# Fitting a nanobody to the RutC family protein YoaB

A surface that mixes charged and nonpolar groups poses a chemical problem: a binder must shield the nonpolar ones from water without stranding the charges. The target here was the RutC family protein YoaB from Bacillariophycidae, possibly a single domain of it, and the binder was a nanobody. Every structure and outcome below reflects a computer model's reading of the interface, with nothing measured at the bench.

Target sequence: MPITRLGTDANPNMASAVVHNGILTTMGVIDVTKDANLEQQAQNILDKIDALLKEGGTDKSKLLTANIWLKDIGRDFAPFNTVWQKWILPDNKPIRACVEANLAFPQLLVEIQVTAAVE

Starting nanobody: EVQLVESGGGLVQAGDSLRLSCTASGRDLEYDVVAWFRQAPGKEREFVSVIQSVIEGTDYADSVRGRFSISADSAKNTVYLQMNSLKPEDTAVYYCAVRVNDFFFSFKKESKYDHWGQGTQVTVSS

Backbone model:
Amino acid sequence: MPITRLGTDANPNMASAVVHNGILTTMGVIDVTKDANLEQQAQNILDKIDALLKEGGTDKSKLLTANIWLKDIGRDFAPFNTVWQKWILPDNKPIRACVEANLAFPQLLVEIQVTAAVE
Amino acid sequence: EVQLVESGGGLVQAGDSLRLSCTASGRDLEYDVVAWFRQAPGKEREFVSVIQSVIEGTDYADSVRGRFSISADSAKNTVYLQMNSLKPEDTAVYYCAVRVNDFFFSFKKESKYDHWGQGTQVTVSS
């Protein structure tokens, strides 16, 4: 079974996404835009996920799973959900886990990883 | 408007060192993917090195790994390429390039970079 890797030289530590056995899995996607608040980081991340899905031959109508890590879930769960609800397709929602975690760099407020079906 | 200015090029002998600088206006380089590319006469532009300071990420083309070092000074909004043990095959115009907040695509593909400097000539004589 071949493994297709996207963005293999975009980060020295990881690929941006892999496709294996009809499933695309993204890296944990972050946004480092200067002074971006939670909503801005979330939207930028979701735009990057759209681009990764498209590069992998799929789209958000085929999402399977989503993992969301928030730096401060008490503050940010509601505003994150507002951005998230506008982005997802109501008839094609992924399963989701949203939890609190310290993230790799101090400016990061959210990190998102998804899987999607590929034909 | 984003402007990138390279400097520090020149004529040197094999084995010498040079340090190139890329200074920006219109953007804060700390948050961007910043790369060096080079183009030798009659050849396609090739990737040399990349830095993203926010995540402390760096990488190099195999041909320069161990000899070149990329770094940044956020206070001066400047990225440096320290080039040691220079060889005649390092002769090229060196370009600084910036990709805005898009590190999930290949940093080695020049088509993924949004802004480019005008280049600085490095010539290494044998």

Numbering runs sequentially along each chain, not by an antibody scheme. The starting design, which the model could not place reliably, was the first running best.

## Step 1. D28R, I55N and S106A

Introducing D28R, I55N and S106A, one in each of the binder's three CDR loops, was predicted to lower binding. Neither version docked convincingly, so contacts could not explain the decline. The swaps were dropped.

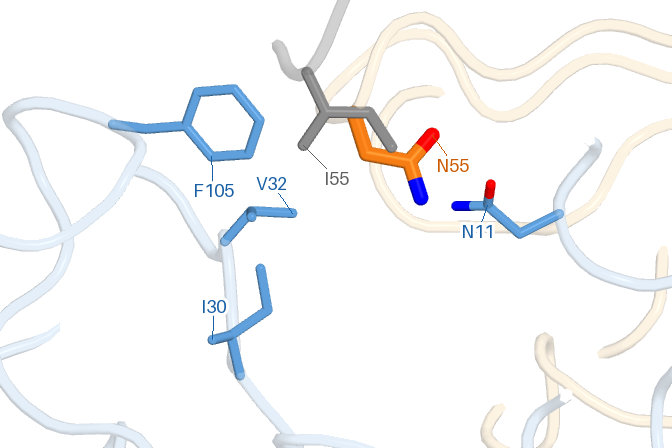
I55N near target Asn11, Ile30, Val32 and Phe105, with the old side chain gray, the new one orange and target residues blue. Throughout, dashed lines are the polar contacts of just the one model drawn; the text counts only contacts that most of the models share.

## Step 2. I55L

The model indicated that I55L weakened the interface. Leucine keeps isoleucine's size but moves its branch point; without a dependable pose, the cause remained unknown. Ile55 stayed in CDR2.

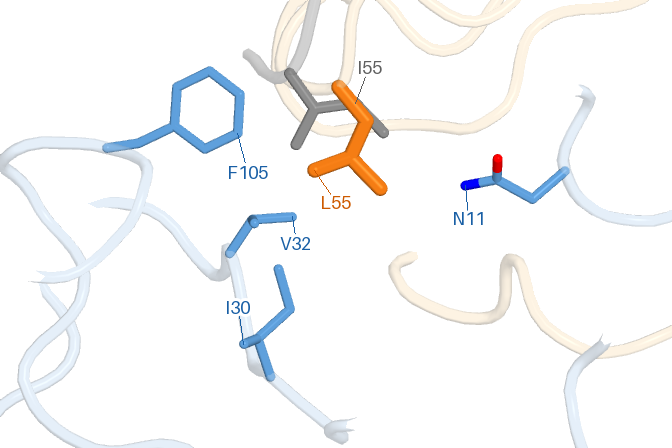
I55L with target Asn11, Ile30, Val32 and Phe105.

## Step 3. F107W

Where F107W was made, predicted affinity was roughly preserved. The larger ring in CDR3 left the binder's placement just as uncertain, and it was not adopted.

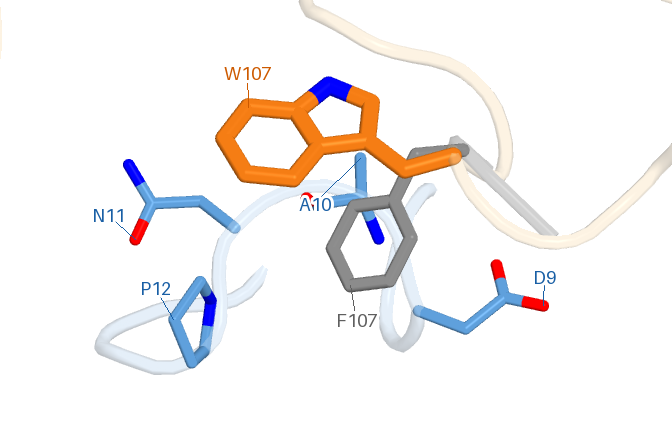
F107W beside target Asp9, Ala10, Asn11 and Pro12.

## Step 4. F104I

F104I was likely an improvement, by the model's estimate. A credible pose now emerged, with Ile104 of CDR3 resting against the target's helical Lys48 and Leu52. An aliphatic side chain plausibly fitted the leucine and the lysine's hydrocarbon stem better than a broad ring did. This became the running best.

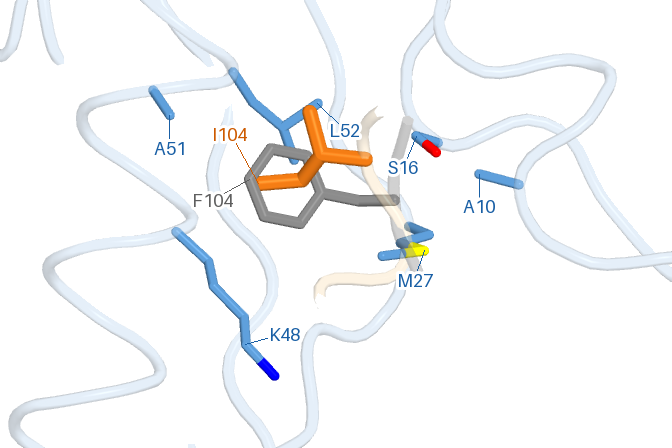
F104I among target Ser16, Met27, Lys48, Ala51 and Leu52.

## Step 5. Y31W and Q52R

Benchmarked against the running best, the variant with Y31W and Q52R ranked far lower for predicted binding. Tyr31 of CDR1 had leaned on target Lys34, and Gln52 of CDR2 had hydrogen-bonded to the backbone of target Ala10. The pose became unreliable, perhaps through disturbance of that bond, though neither swap could be singled out. Both were discarded.

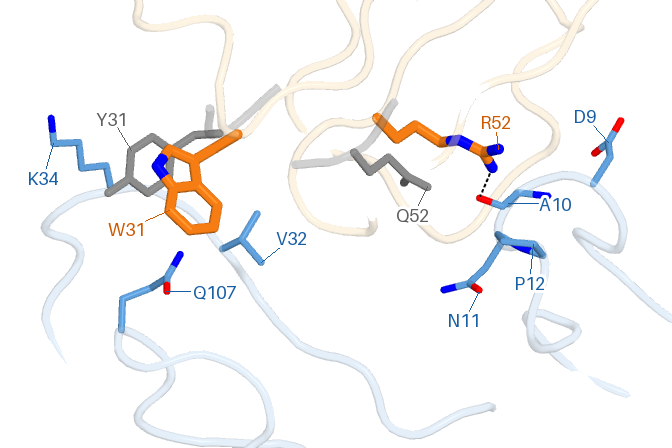
Y31W and Q52R with target Ala10, Val32, Lys34 and Gln107.

## Step 6. S106K

With S106K in place, predicted binding fell sharply. Ser106 of CDR3 had only grazed target Asp9 and Ala10. Lysine might have paired with the aspartate, yet no clear pose survived, suggesting that its length was hard to accommodate. Serine was retained.

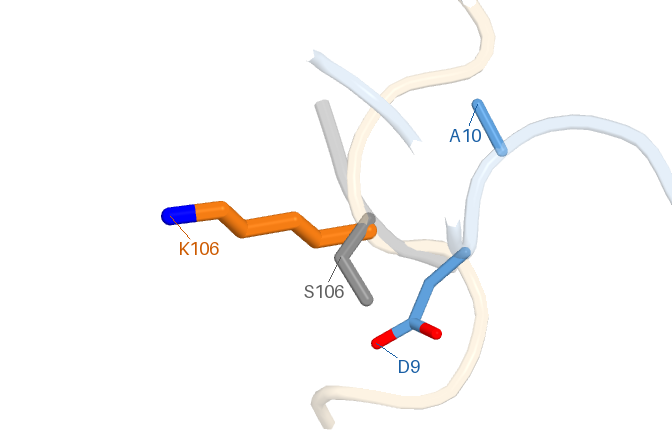
S106K next to target Asp9 and Ala10.

## Step 7. Y31W, G57I and F107I

Introducing Y31W, G57I and F107I was predicted to raise binding. Where tyrosine had met only target Lys34, Trp31 also covered Val32, Thr33 and Gln107. Ile57 lay against target Asn11 and Pro12, where glycine had merely brushed the proline. Ile107 kept the backbone-to-backbone hydrogen bond with target Asp9 and the contact with Ala10, but no longer packed against Asp9.

Elsewhere, binder Ile104 gained a backbone hydrogen bond to target Ser16, Val54 reached target Gln107, and Glu56 reached target Phe105. Binder Gln52 lost its bond to Ala10, Asn101 left Val32, and a like-charge approach between binder Asp59 and target Asp9 disappeared. Broader packing probably helped, but the credit belonged to the swaps as a set. All were carried forward.

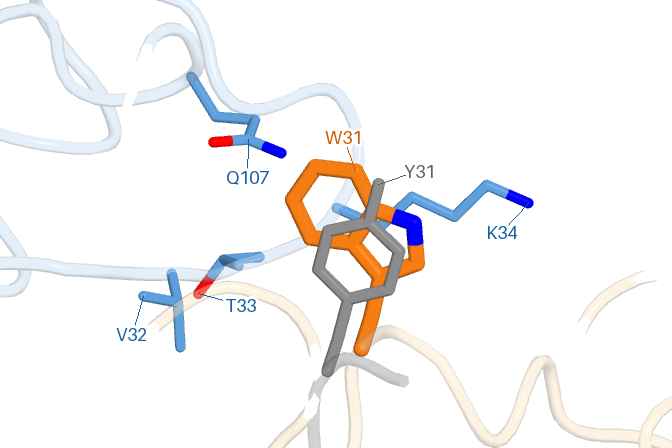
Y31W against target Val32, Thr33, Lys34 and Gln107.

## Step 8. D28F, I55L and F105G

The model indicated that D28F, I55L and F105G greatly weakened the interface, leaving no trustworthy pose. Binder Asp28 had formed a salt bridge with target Lys34, Ile55 had touched target Phe105, and the binder's own Phe105 had covered helical Ala51, Leu52 and Glu55. Losing the charge or the ring could have been costly, and I55L had already fared poorly alone. None was kept.

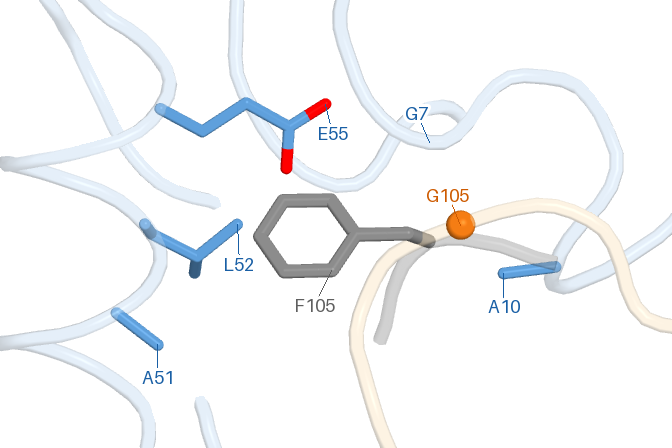
F105G facing target Ala51, Leu52 and Glu55.

## Step 9. V54I

Where V54I was made, computed affinity held about steady. Both side chains met target Val32 and Gln107 from CDR2, so the extra carbon found no new partner. Valine remained.

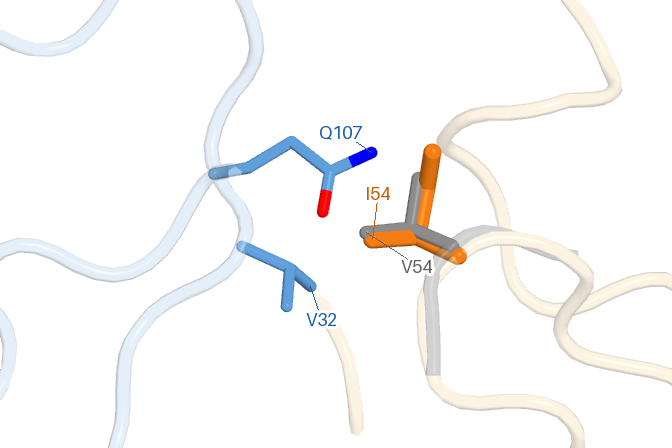
V54I with target Val32 and Gln107.

## Step 10. D59K and S106G

The pair D59K and S106G was likely a major setback, with no dependable modelled pose. Binder Asp59 had skimmed target Pro12, while Ser106 had by now been hydrogen-bonded to target Asp9. Either the charge reversal or glycine's added flexibility might have unsettled the fit. Both were dropped.

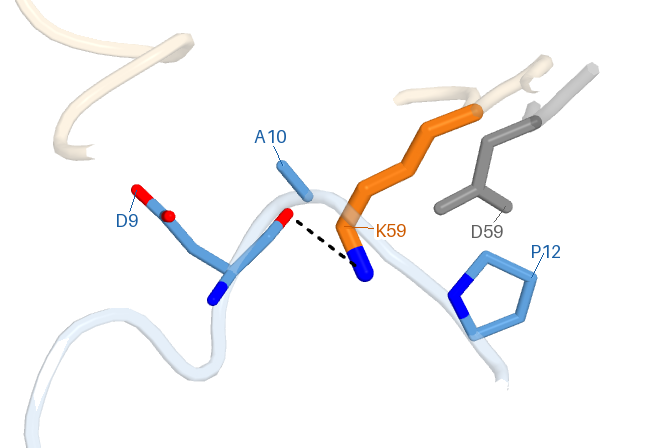
D59K near target Asp9, Ala10 and Pro12.

## Step 11. T58K

Benchmarked against the running best, T58K ranked about equally for predicted binding. Either CDR2 side chain made only glancing contact with target Pro12, suggesting an exposed position. Binder Asn101 regained target Val32 without evident benefit, and threonine stayed.

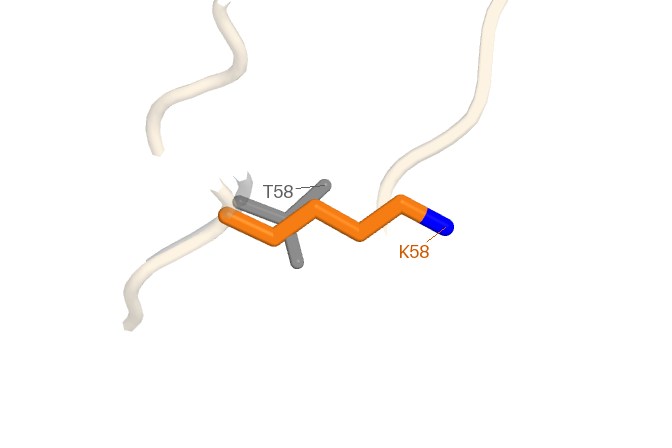
T58K, with no target residue close enough to be drawn.

## Step 12. F103P

With F103P in place, predicted binding rose. Proline, like phenylalanine, scarcely reached target Ala10, so direct contact did not explain the gain. Binder Asp59 settled against target Pro12 and Asp102 against target Val32, while Ser106 lost its hydrogen bond to Asp9, which was apparently dispensable. Proline may have stiffened CDR3 in a useful shape. This became the running best.

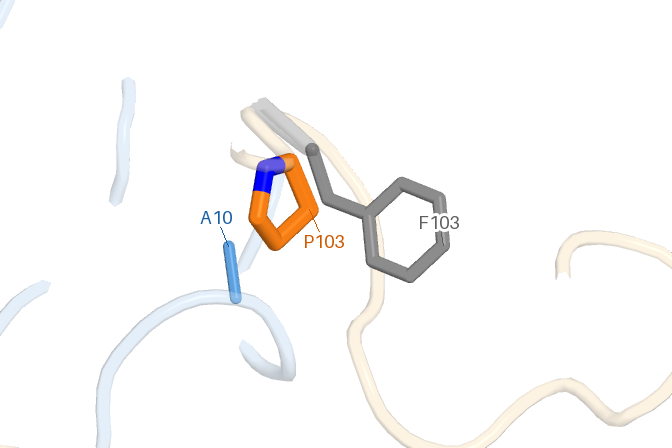
F103P beside target Ala10.

## Step 13. I104L

Introducing I104L was predicted to leave binding essentially intact. Leucine preserved the backbone bond to target Ser16 and the packing against Lys48 and Leu52, so either branching pattern seemed to fit. Binder Asp102 traded target Val32 for Lys48, and binder Phe105 lost target Ala51. Isoleucine was retained.

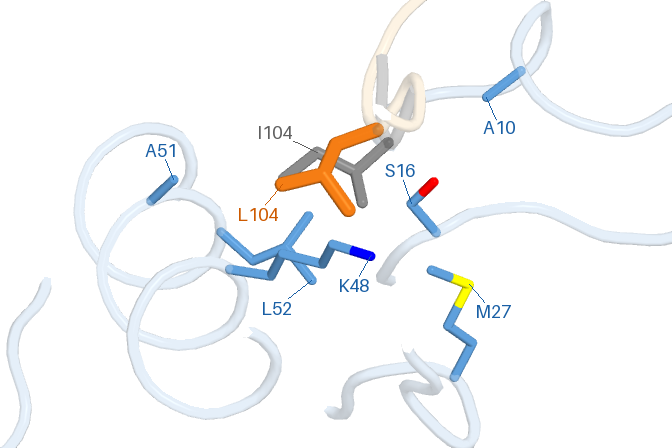
I104L among target Ser16, Met27, Lys48 and Leu52.

## Step 14. E56A and T58A

The model indicated that E56A and T58A left the interface about as strong. Ala56 largely gave up glutamate's contact with target Phe105, and position 58 stayed at the fringe of target Pro12. Neither original side chain appeared to contribute much, and the running best stood.

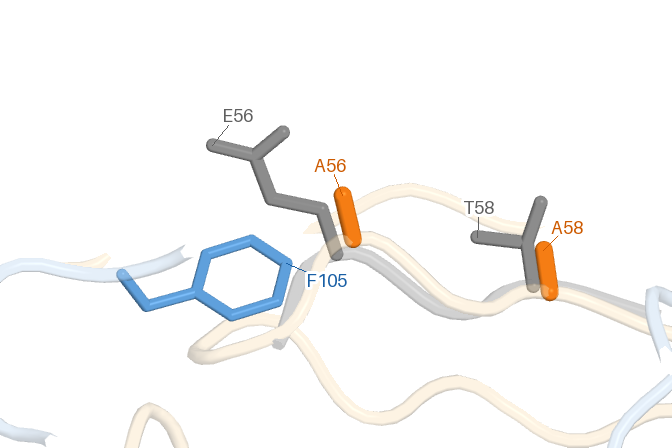
E56A and T58A with target Phe105.

## Step 15. I104D

Where I104D was made, predicted affinity dropped steeply. The pose shifted: Asp104 lost isoleucine's contacts with target Ser16, Lys48 and Leu52 and lay near the like charge of Glu55. Binder Pro103 moved onto Lys48 and binder Phe105 onto Ser16 and Met27, while CDR2 lost packing against target Pro12 and Gln107. A carboxylate, costly to strip of water, probably could not occupy this nonpolar spot. The swap was rejected.

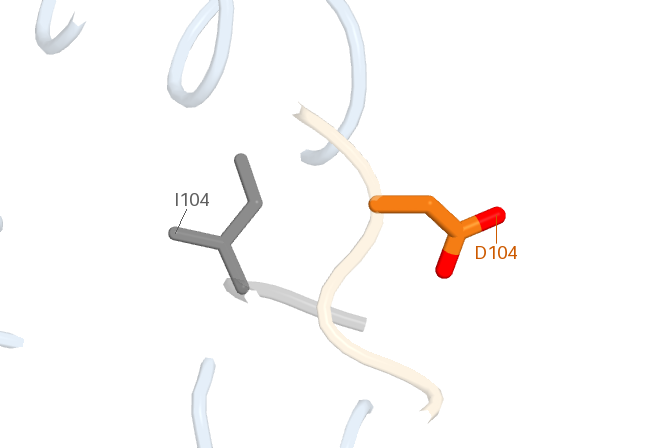
I104D, with the old binder laid onto the new pose and no target residue close enough to be drawn.

## Step 16. T58V

T58V was likely a wash for modelled binding. Valine remained at the margin of target Pro12, as threonine, lysine and alanine had. New contacts of binder Ile55 with target Ile30 and Ile104 with target Met27 brought no clear gain, and the swap was set aside.

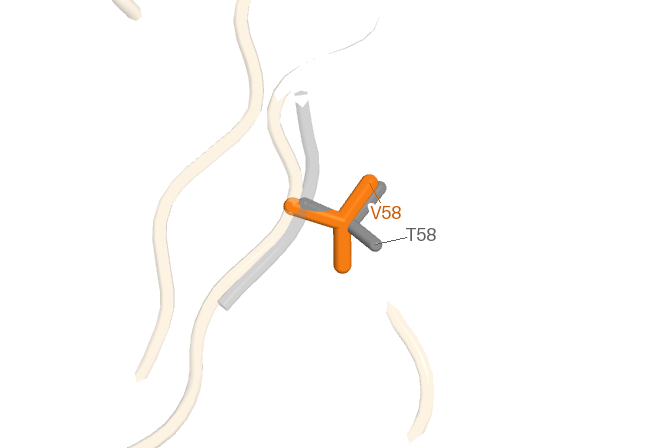
T58V, with no target residue near enough to be shown.

## Step 17. Q52R and V54I

Benchmarked against the running best, the variant with Q52R and V54I ranked higher for predicted binding. Local contacts did not explain this: position 52 still only brushed target Val32, and position 54 still met Val32 and Gln107. Farther away, binder Asp102 reached target Lys48 and Ile104 reached target Met27.

V54I alone had been neutral in an earlier design, hinting at a role for arginine or the combination. Unlike in step 5, Gln52 had no hydrogen bond to lose, which may have made it replaceable. Both swaps were kept.

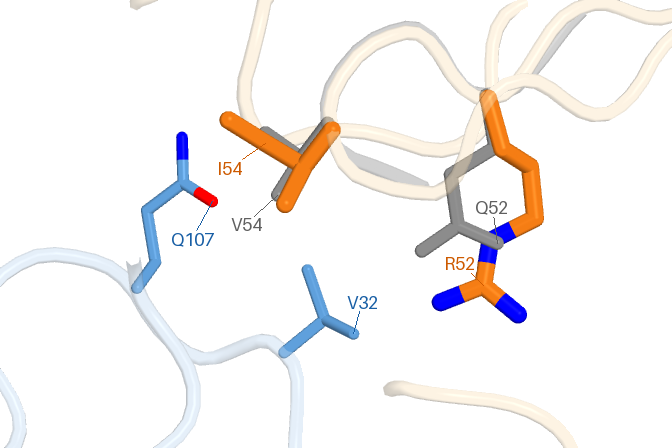
V54I and Q52R with target Val32 and Gln107.

## What the target asked of a binder

The design from step 17 was the best overall, carrying Y31W, Q52R, V54I, G57I, F103P, F104I and F107I. Its predicted binding far exceeded that of the start, and its modelled interface was confident.

Final nanobody: EVQLVESGGGLVQAGDSLRLSCTASGRDLEWDVVAWFRQAPGKEREFVSVIRSIIEITDYADSVRGRFSISADSAKNTVYLQMNSLKPEDTAVYYCAVRVNDPIFSIKKESKYDHWGQGTQVTVSS

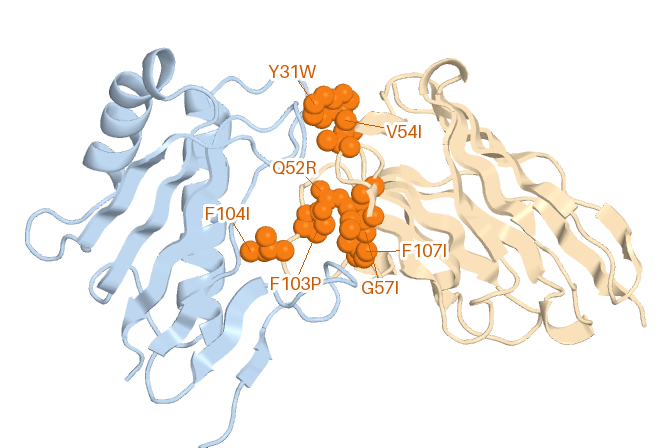
The final complex, with the target pale blue, the binder pale orange and side chains that differ from the start as orange spheres.

The predictions favored, most clearly, a branched aliphatic residue at binder position 104, against target Met27, Lys48 and Leu52, with its backbone bonded to Ser16. Beside it, binder Phe105 covered the target helix, Pro103 plausibly shaped the loop, and Ile107 bonded backbone to backbone with target Asp9.

The favored design also spread large nonpolar side chains over the target's loops: Trp31 across Val32 to Lys34, Ile54 on Val32 and Gln107, Ile55 on target Phe105, and Ile57 on Asn11 and Pro12. Binder Asp28 and Asp102 formed salt bridges with target Lys34 and Lys48 respectively, although Asp102 also lay near the like-charged Asp31. Binder positions 56 and 58 were forgiving, while the value of Arg52 seemed to depend on its surroundings.

The predictions disfavored aspartate at binder position 104, lysine at 106 and leucine at 55. On the weaker evidence of combined swaps, they also argued against removing Asp28, reversing the charge at 59, or placing glycine at 105 or 106.